# A nanobody against a bacterial carrier domain

The target is a bacterial carrier domain-containing protein, possibly just one domain of a larger chain.

Target sequence: MSNSVQTQTSTQEELEQWVLTTCRDLGLTVETAADDFFEAGGTSLTAIRLIAQAEETYGEDALTPDDLFARSAVRDIAASILQNDRD

Starting nanobody: QVQLVESGGGLVQAGGSLRLSCAASGYTFSILAMGWYRQAPGKERELVAGIVSFSGSIYYADSVKGRFTISRDNAKNTVYLQMNSLKPEDTAVYYCAAIADFGNIKKYWGQGTQVTVSS

The site is largely helical. It combines the target's aromatic F38 and F69, small A70, acidic D36, E39, D66 and D67, and basic R71 and R75. Numbering runs sequentially along each chain, without an antibody scheme.

All structures and binding outcomes here are computed, and none has been tested at the bench. Each round mutates the template, meaning the best design so far, and is judged against it.

## Polar contacts of CDR3 and CDR2

We begin with K107H in CDR3. The lysine forms a salt bridge with target D36, lies against D36 and E39, and hydrogen-bonds to S72. Predicted affinity falls sharply. No reliable binding pose emerges, plausibly because histidine is shorter and mostly uncharged, a poor partner for these acids.

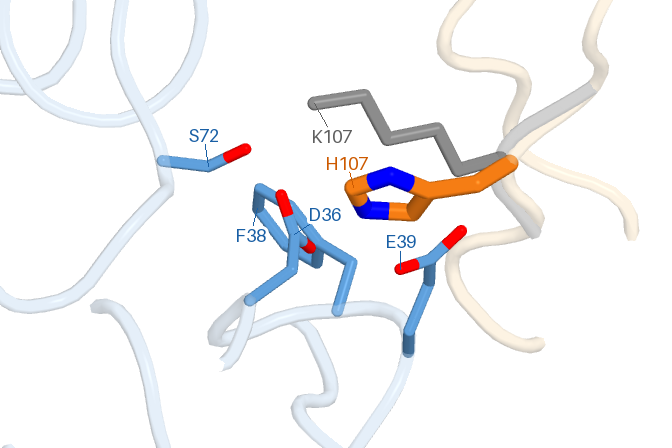
K107H, overlaid on the template's pose, by target D36, F38, E39 and S72, with the old side chain gray, the new one orange and the target blue. These views use one predicted model apiece and draw its polar contacts as dashes; some don't hold up in repeat predictions, and the text doesn't count them.

Round 2 tries S55Y in CDR2, where the serine hydrogen-bonds to target D66. The result is a large predicted loss. The complex cannot be placed with confidence; tyrosine probably carries its hydroxyl too far out to replace serine's.

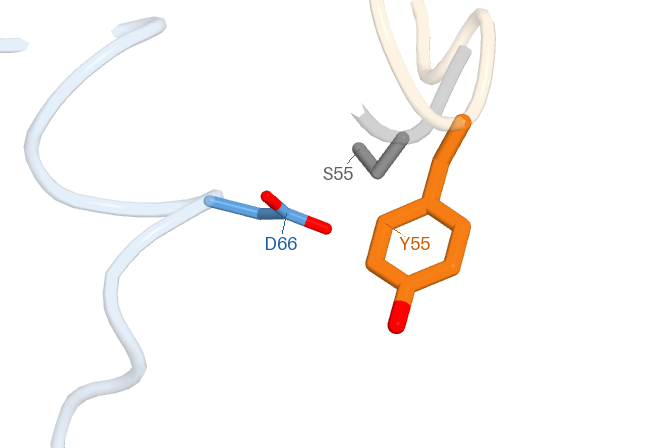
S55Y beside target D66.

## Around the target's F69

Round 3 combines A33S/S53F. A33 in CDR1 rests on target F69, while S53 in CDR2 has no lasting contact. The pair is predicted to boost binding and becomes the template. S33 keeps the packing and adds a hydrogen bond to the F69 backbone, while F53 still makes no stable contact. That bond is an attractive explanation, but neither mutation is tested alone.

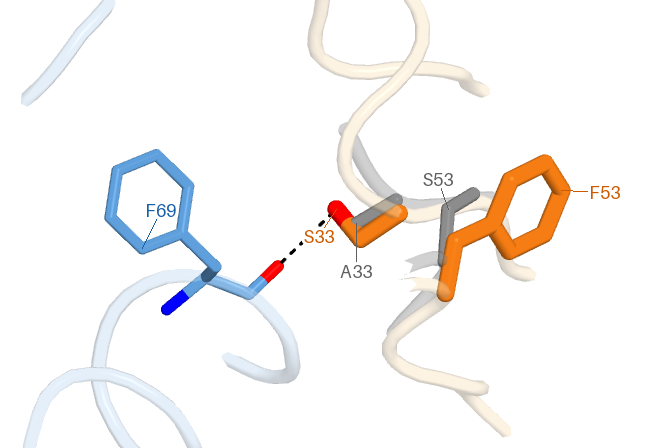
A33S/S53F with target F69.

## The flanks and floor of the site

Round 4 makes Y59F/K107R. Y59 in CDR2 lies across target D66, D67, A70 and R71, hydrogen-bonding to the side chain and backbone of D67; K107 engages D36, E39 and S72. Predicted affinity drops steeply. F59 retains the packing but has no hydroxyl for D67, while R107 keeps the salt bridge and hydrogen bond.

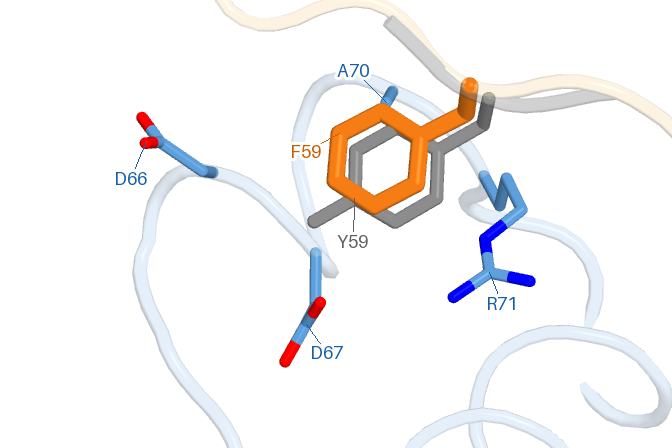
Y59F against target D66, D67, A70 and R71.

Round 5 takes K107R alone, replacing the lysine that pairs with target D36. This gives a predicted loss, though a smaller one. Arginine reaches the same partners, so the contacts do not explain it. The comparison suggests that losing the Y59 hydroxyl added to the previous round's cost.

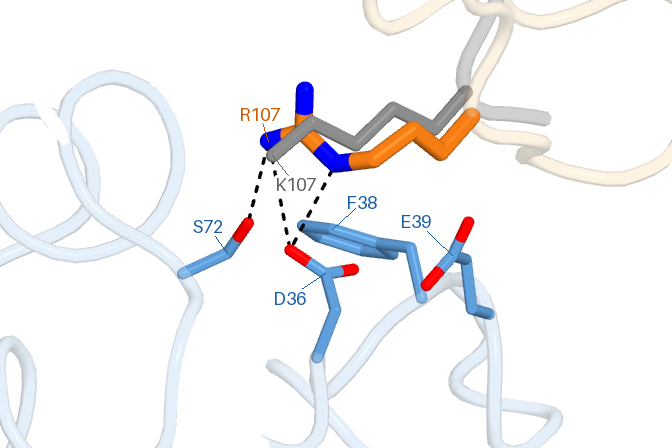
K107R near target D36, F38, E39 and S72.

Round 6 is G50A, at a CDR2 glycine with no persistent target contact. Predicted affinity rises, and A50 joins the template. The new methyl meets target A70, probably filling a small gap.

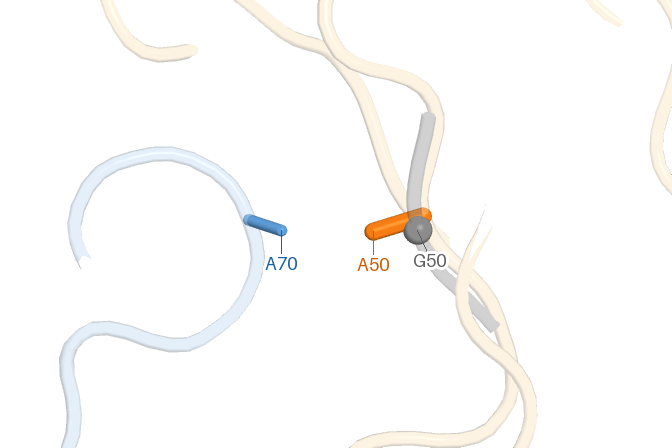
G50A next to target A70.

Round 7 revisits K107R in this background, with the lysine still on target D36, E39 and S72. The mutation is again predicted to diminish binding. The partners are unchanged; perhaps the broad guanidinium fits less comfortably than lysine's compact amine.

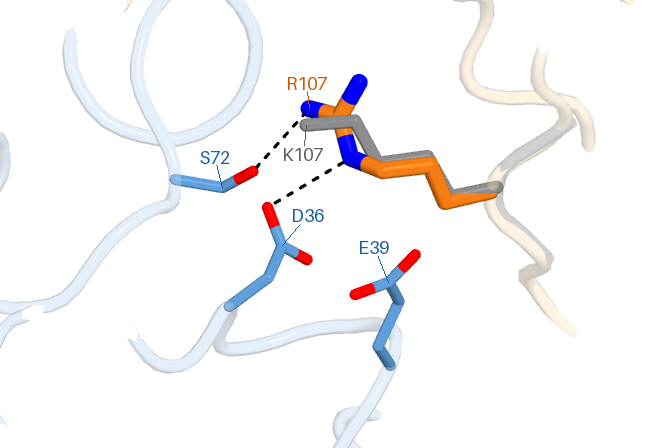
K107R among target D36, E39 and S72.

## CDR2 along the target's P65 to R71

Round 8 introduces S57Y, replacing a serine that touches and hydrogen-bonds to target D66. It brings a predicted gain and is carried forward. The ring gives up that bond but covers target D66 and A70, and its neighbours adjust. Binder V52 now reaches target F69, while binder Y59 leaves D66 and D67 and hydrogen-bonds to R71. The broader packing seems to outweigh the lost polar contacts.

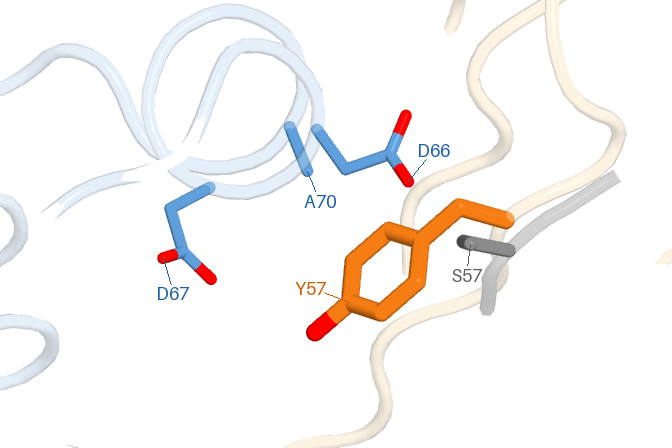
S57Y with target D66, D67 and A70.

Round 9 tests Y59W, with the tyrosine now stacked against and hydrogen-bonded to target R71. Predicted affinity is about level, so the template stands. Tryptophan keeps only the packing on R71, suggesting that the bond is dispensable here or that the larger ring compensates.

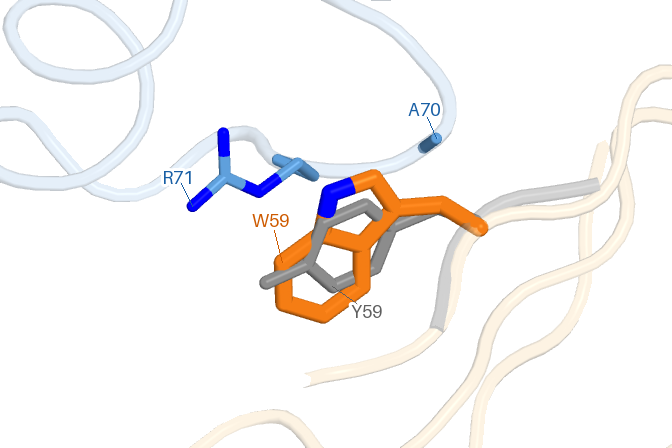
Y59W near target A70 and R71.

In round 10, V52W replaces a valine nestled among target D66, F69 and A70. A large predicted loss follows. There is no dependable pose, most likely because an indole cannot fit the space valine occupies.

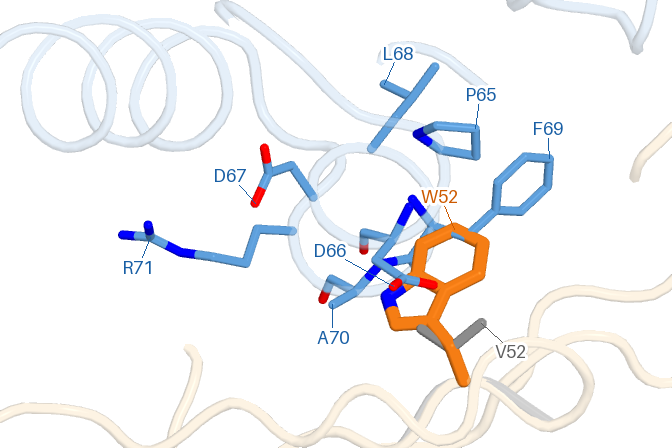
V52W, overlaid on the template's pose, against target P65 through R71.

Round 11 makes A50W, where the alanine touches target A70. Predicted affinity falls a long way. Tryptophan still meets A70 and even hydrogen-bonds to the F69 backbone, but binder S33 loses its packing on F69 and binder Y59 its bond to R71. A gap that suits a methyl is apparently overfilled.

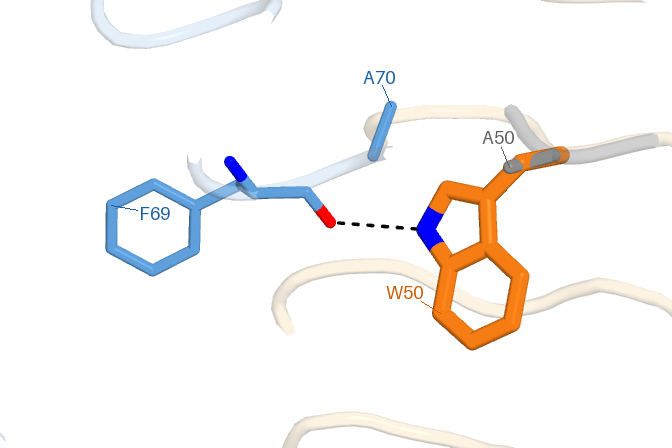
A50W by target F69 and A70.

Round 12 pairs V52L/Y59D, changing the valine on target D66, F69 and A70 and the tyrosine on R71. Together they are predicted to diminish binding severely. No trustworthy pose is found. Leucine may crowd the site, and aspartate removes a ring while adding charge near the target's acids, but their effects cannot be separated.

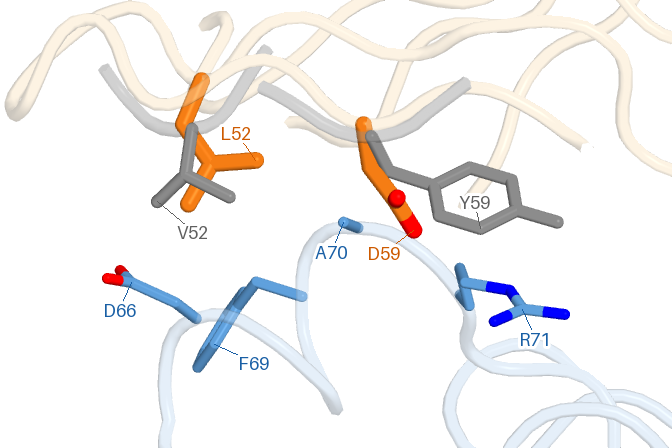
V52L/Y59D with target D66, F69, A70 and R71.

Round 13 tries V52I, adding one carbon to that same valine on target D66, F69 and A70. Predicted affinity falls. Isoleucine holds F69 and A70 but loses D66, and binder S33 no longer packs against F69. Even slight extra bulk seems to disturb the fit.

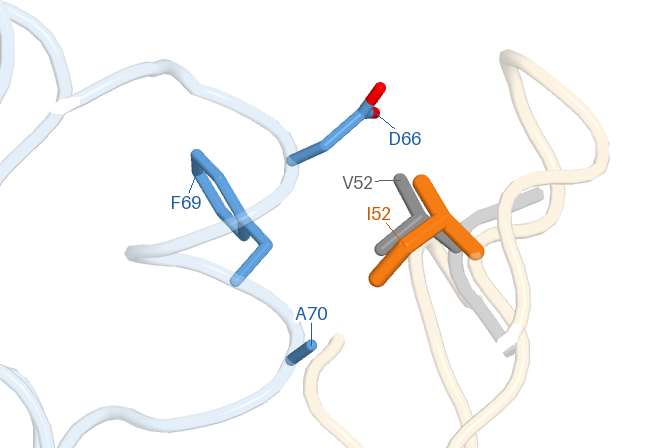
V52I among target D66, F69 and A70.

Round 14, Y57G, removes the ring covering target D66 and A70. The outcome is a predicted loss. Glycine only grazes D66, binder V52 loses target F69, and binder Y59 returns to D66 and D67, giving up its bond to R71. This reversal supports the idea that the ring organizes its neighbours.

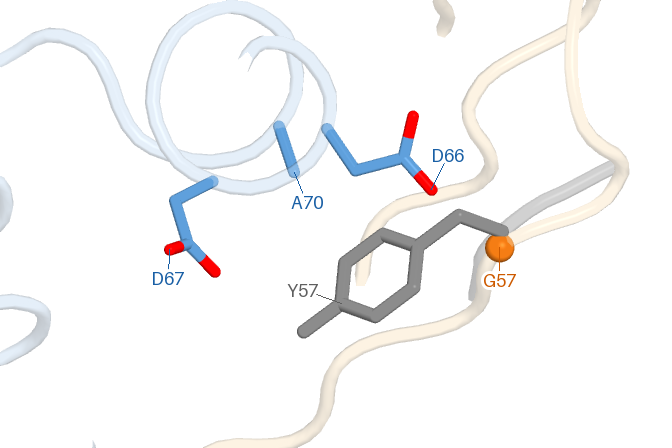
Y57G near target D66, D67 and A70.

Round 15 is F54V, at a phenylalanine lying on target P65 and F69. Predicted binding is essentially unchanged, and the template keeps F54. Valine makes no sustained contact, so the ring's packing probably contributes little.

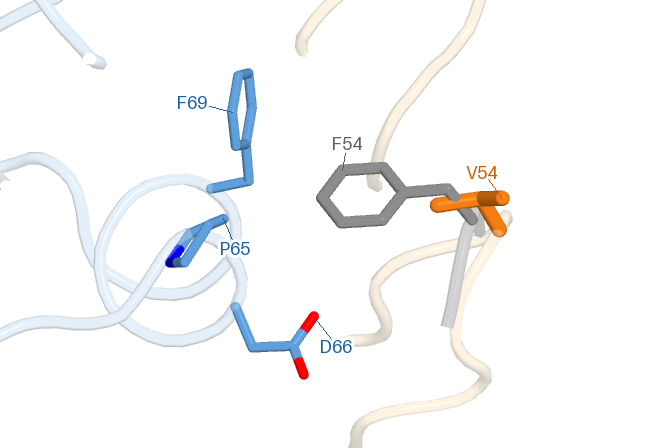
F54V with target P65, D66 and F69.

Round 16 makes S55I, replacing the serine hydrogen-bonded to target D66. Predicted affinity falls heavily. Isoleucine touches D66 but cannot bond to it through its side chain, and binder S33 and F54 both lose their packing on target F69. As with tyrosine, the likely trouble is bulk where a small donor belongs.

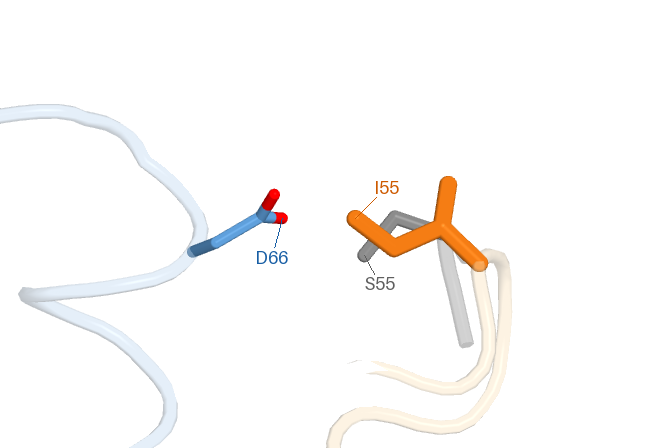
S55I against target D66.

## Across the CDR loops

Round 17 combines Y59F/K107P, at the tyrosine on target R71 and the lysine on D36, E39 and S72. The predicted loss is large. The nanobody shifts, putting F59 on target P65 and P107 on target L45. Binder S33 and I105 stop packing on F69, and framework W109 loses its hydrogen bond to target E39. Removing polar anchors on both flanks may let the binder slide, though neither mutation can be blamed alone.

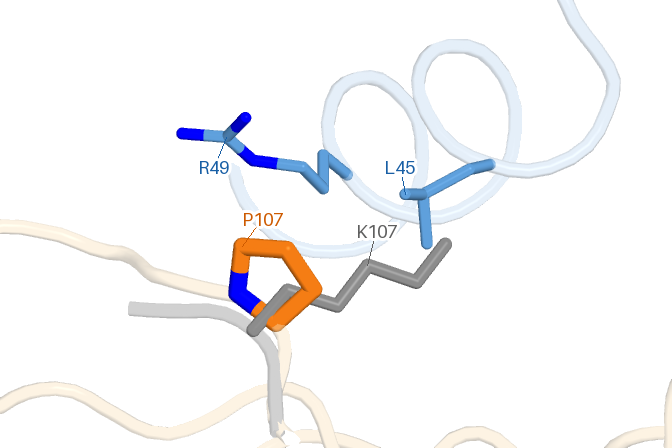
K107P with target L45 and R49, the template overlaid on the new pose.

Round 18 tries S33L/S55R. S33 packs on target F69 and bonds to its backbone, while S55 bonds to D66. This pair is predicted to diminish binding greatly. No convincing pose results. Arginine could in principle pair with D66, but both mutations put bulk in place of a small hydroxyl, and either could be responsible.

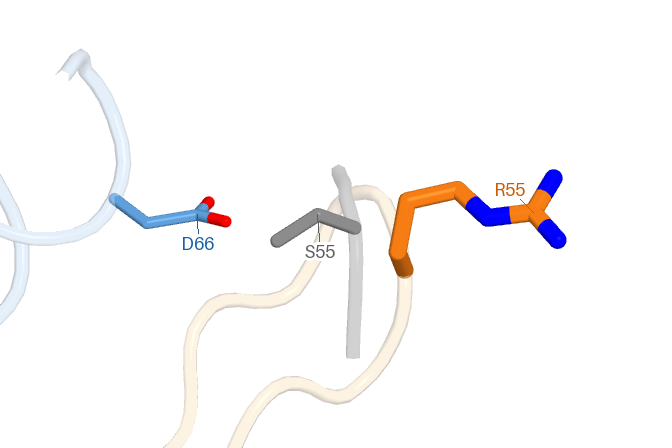
S55R, overlaid on the template's pose, beside target D66.

## What the target wants

The best design is the round 8 template, carrying A33S/G50A/S53F/S57Y. Its interface is confidently modelled, and its predicted affinity is far above the starting design's.

Final nanobody: QVQLVESGGGLVQAGGSLRLSCAASGYTFSILSMGWYRQAPGKERELVAAIVFFSGYIYYADSVKGRFTISRDNAKNTVYLQMNSLKPEDTAVYYCAAIADFGNIKKYWGQGTQVTVSS

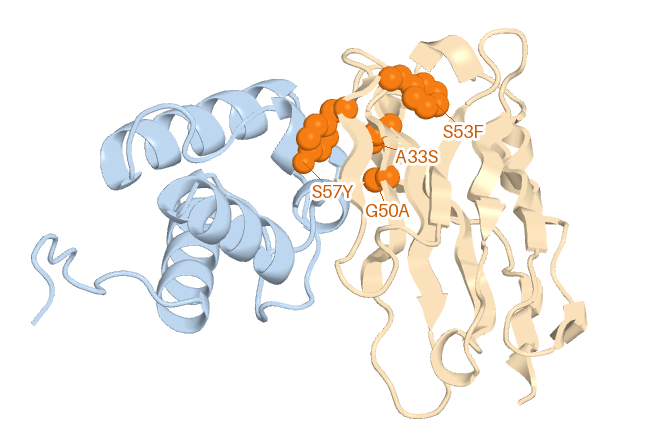
The final complex, target pale blue and binder pale orange, with side chains that differ from the start as orange spheres.

The predictions favor close packing around target F69 and A70. Binder L32, S33, V52, I99 and I105 surround F69, with the isoleucines also covering target F38; L32, I99 and I105 were never varied. Alanine suits position 50, valine 52 and tyrosine 57. Serine at 33 bonds to the target backbone, although its predicted gain is shared with S53F.

Around this core, the predictions favor serine at 55 for target D66 and lysine at 107 for D36, E39 and S72. Framework E44 and W109, also unvaried, engage target R75 and E39. There is latitude at 54, which accepts valine, and at 59, where tyrosine or tryptophan can lie on target R71 once Y57 is present.

The changes to avoid are enlarging V52 or S55, overfilling position 50, stripping the ring from 57, and replacing K107, even with arginine.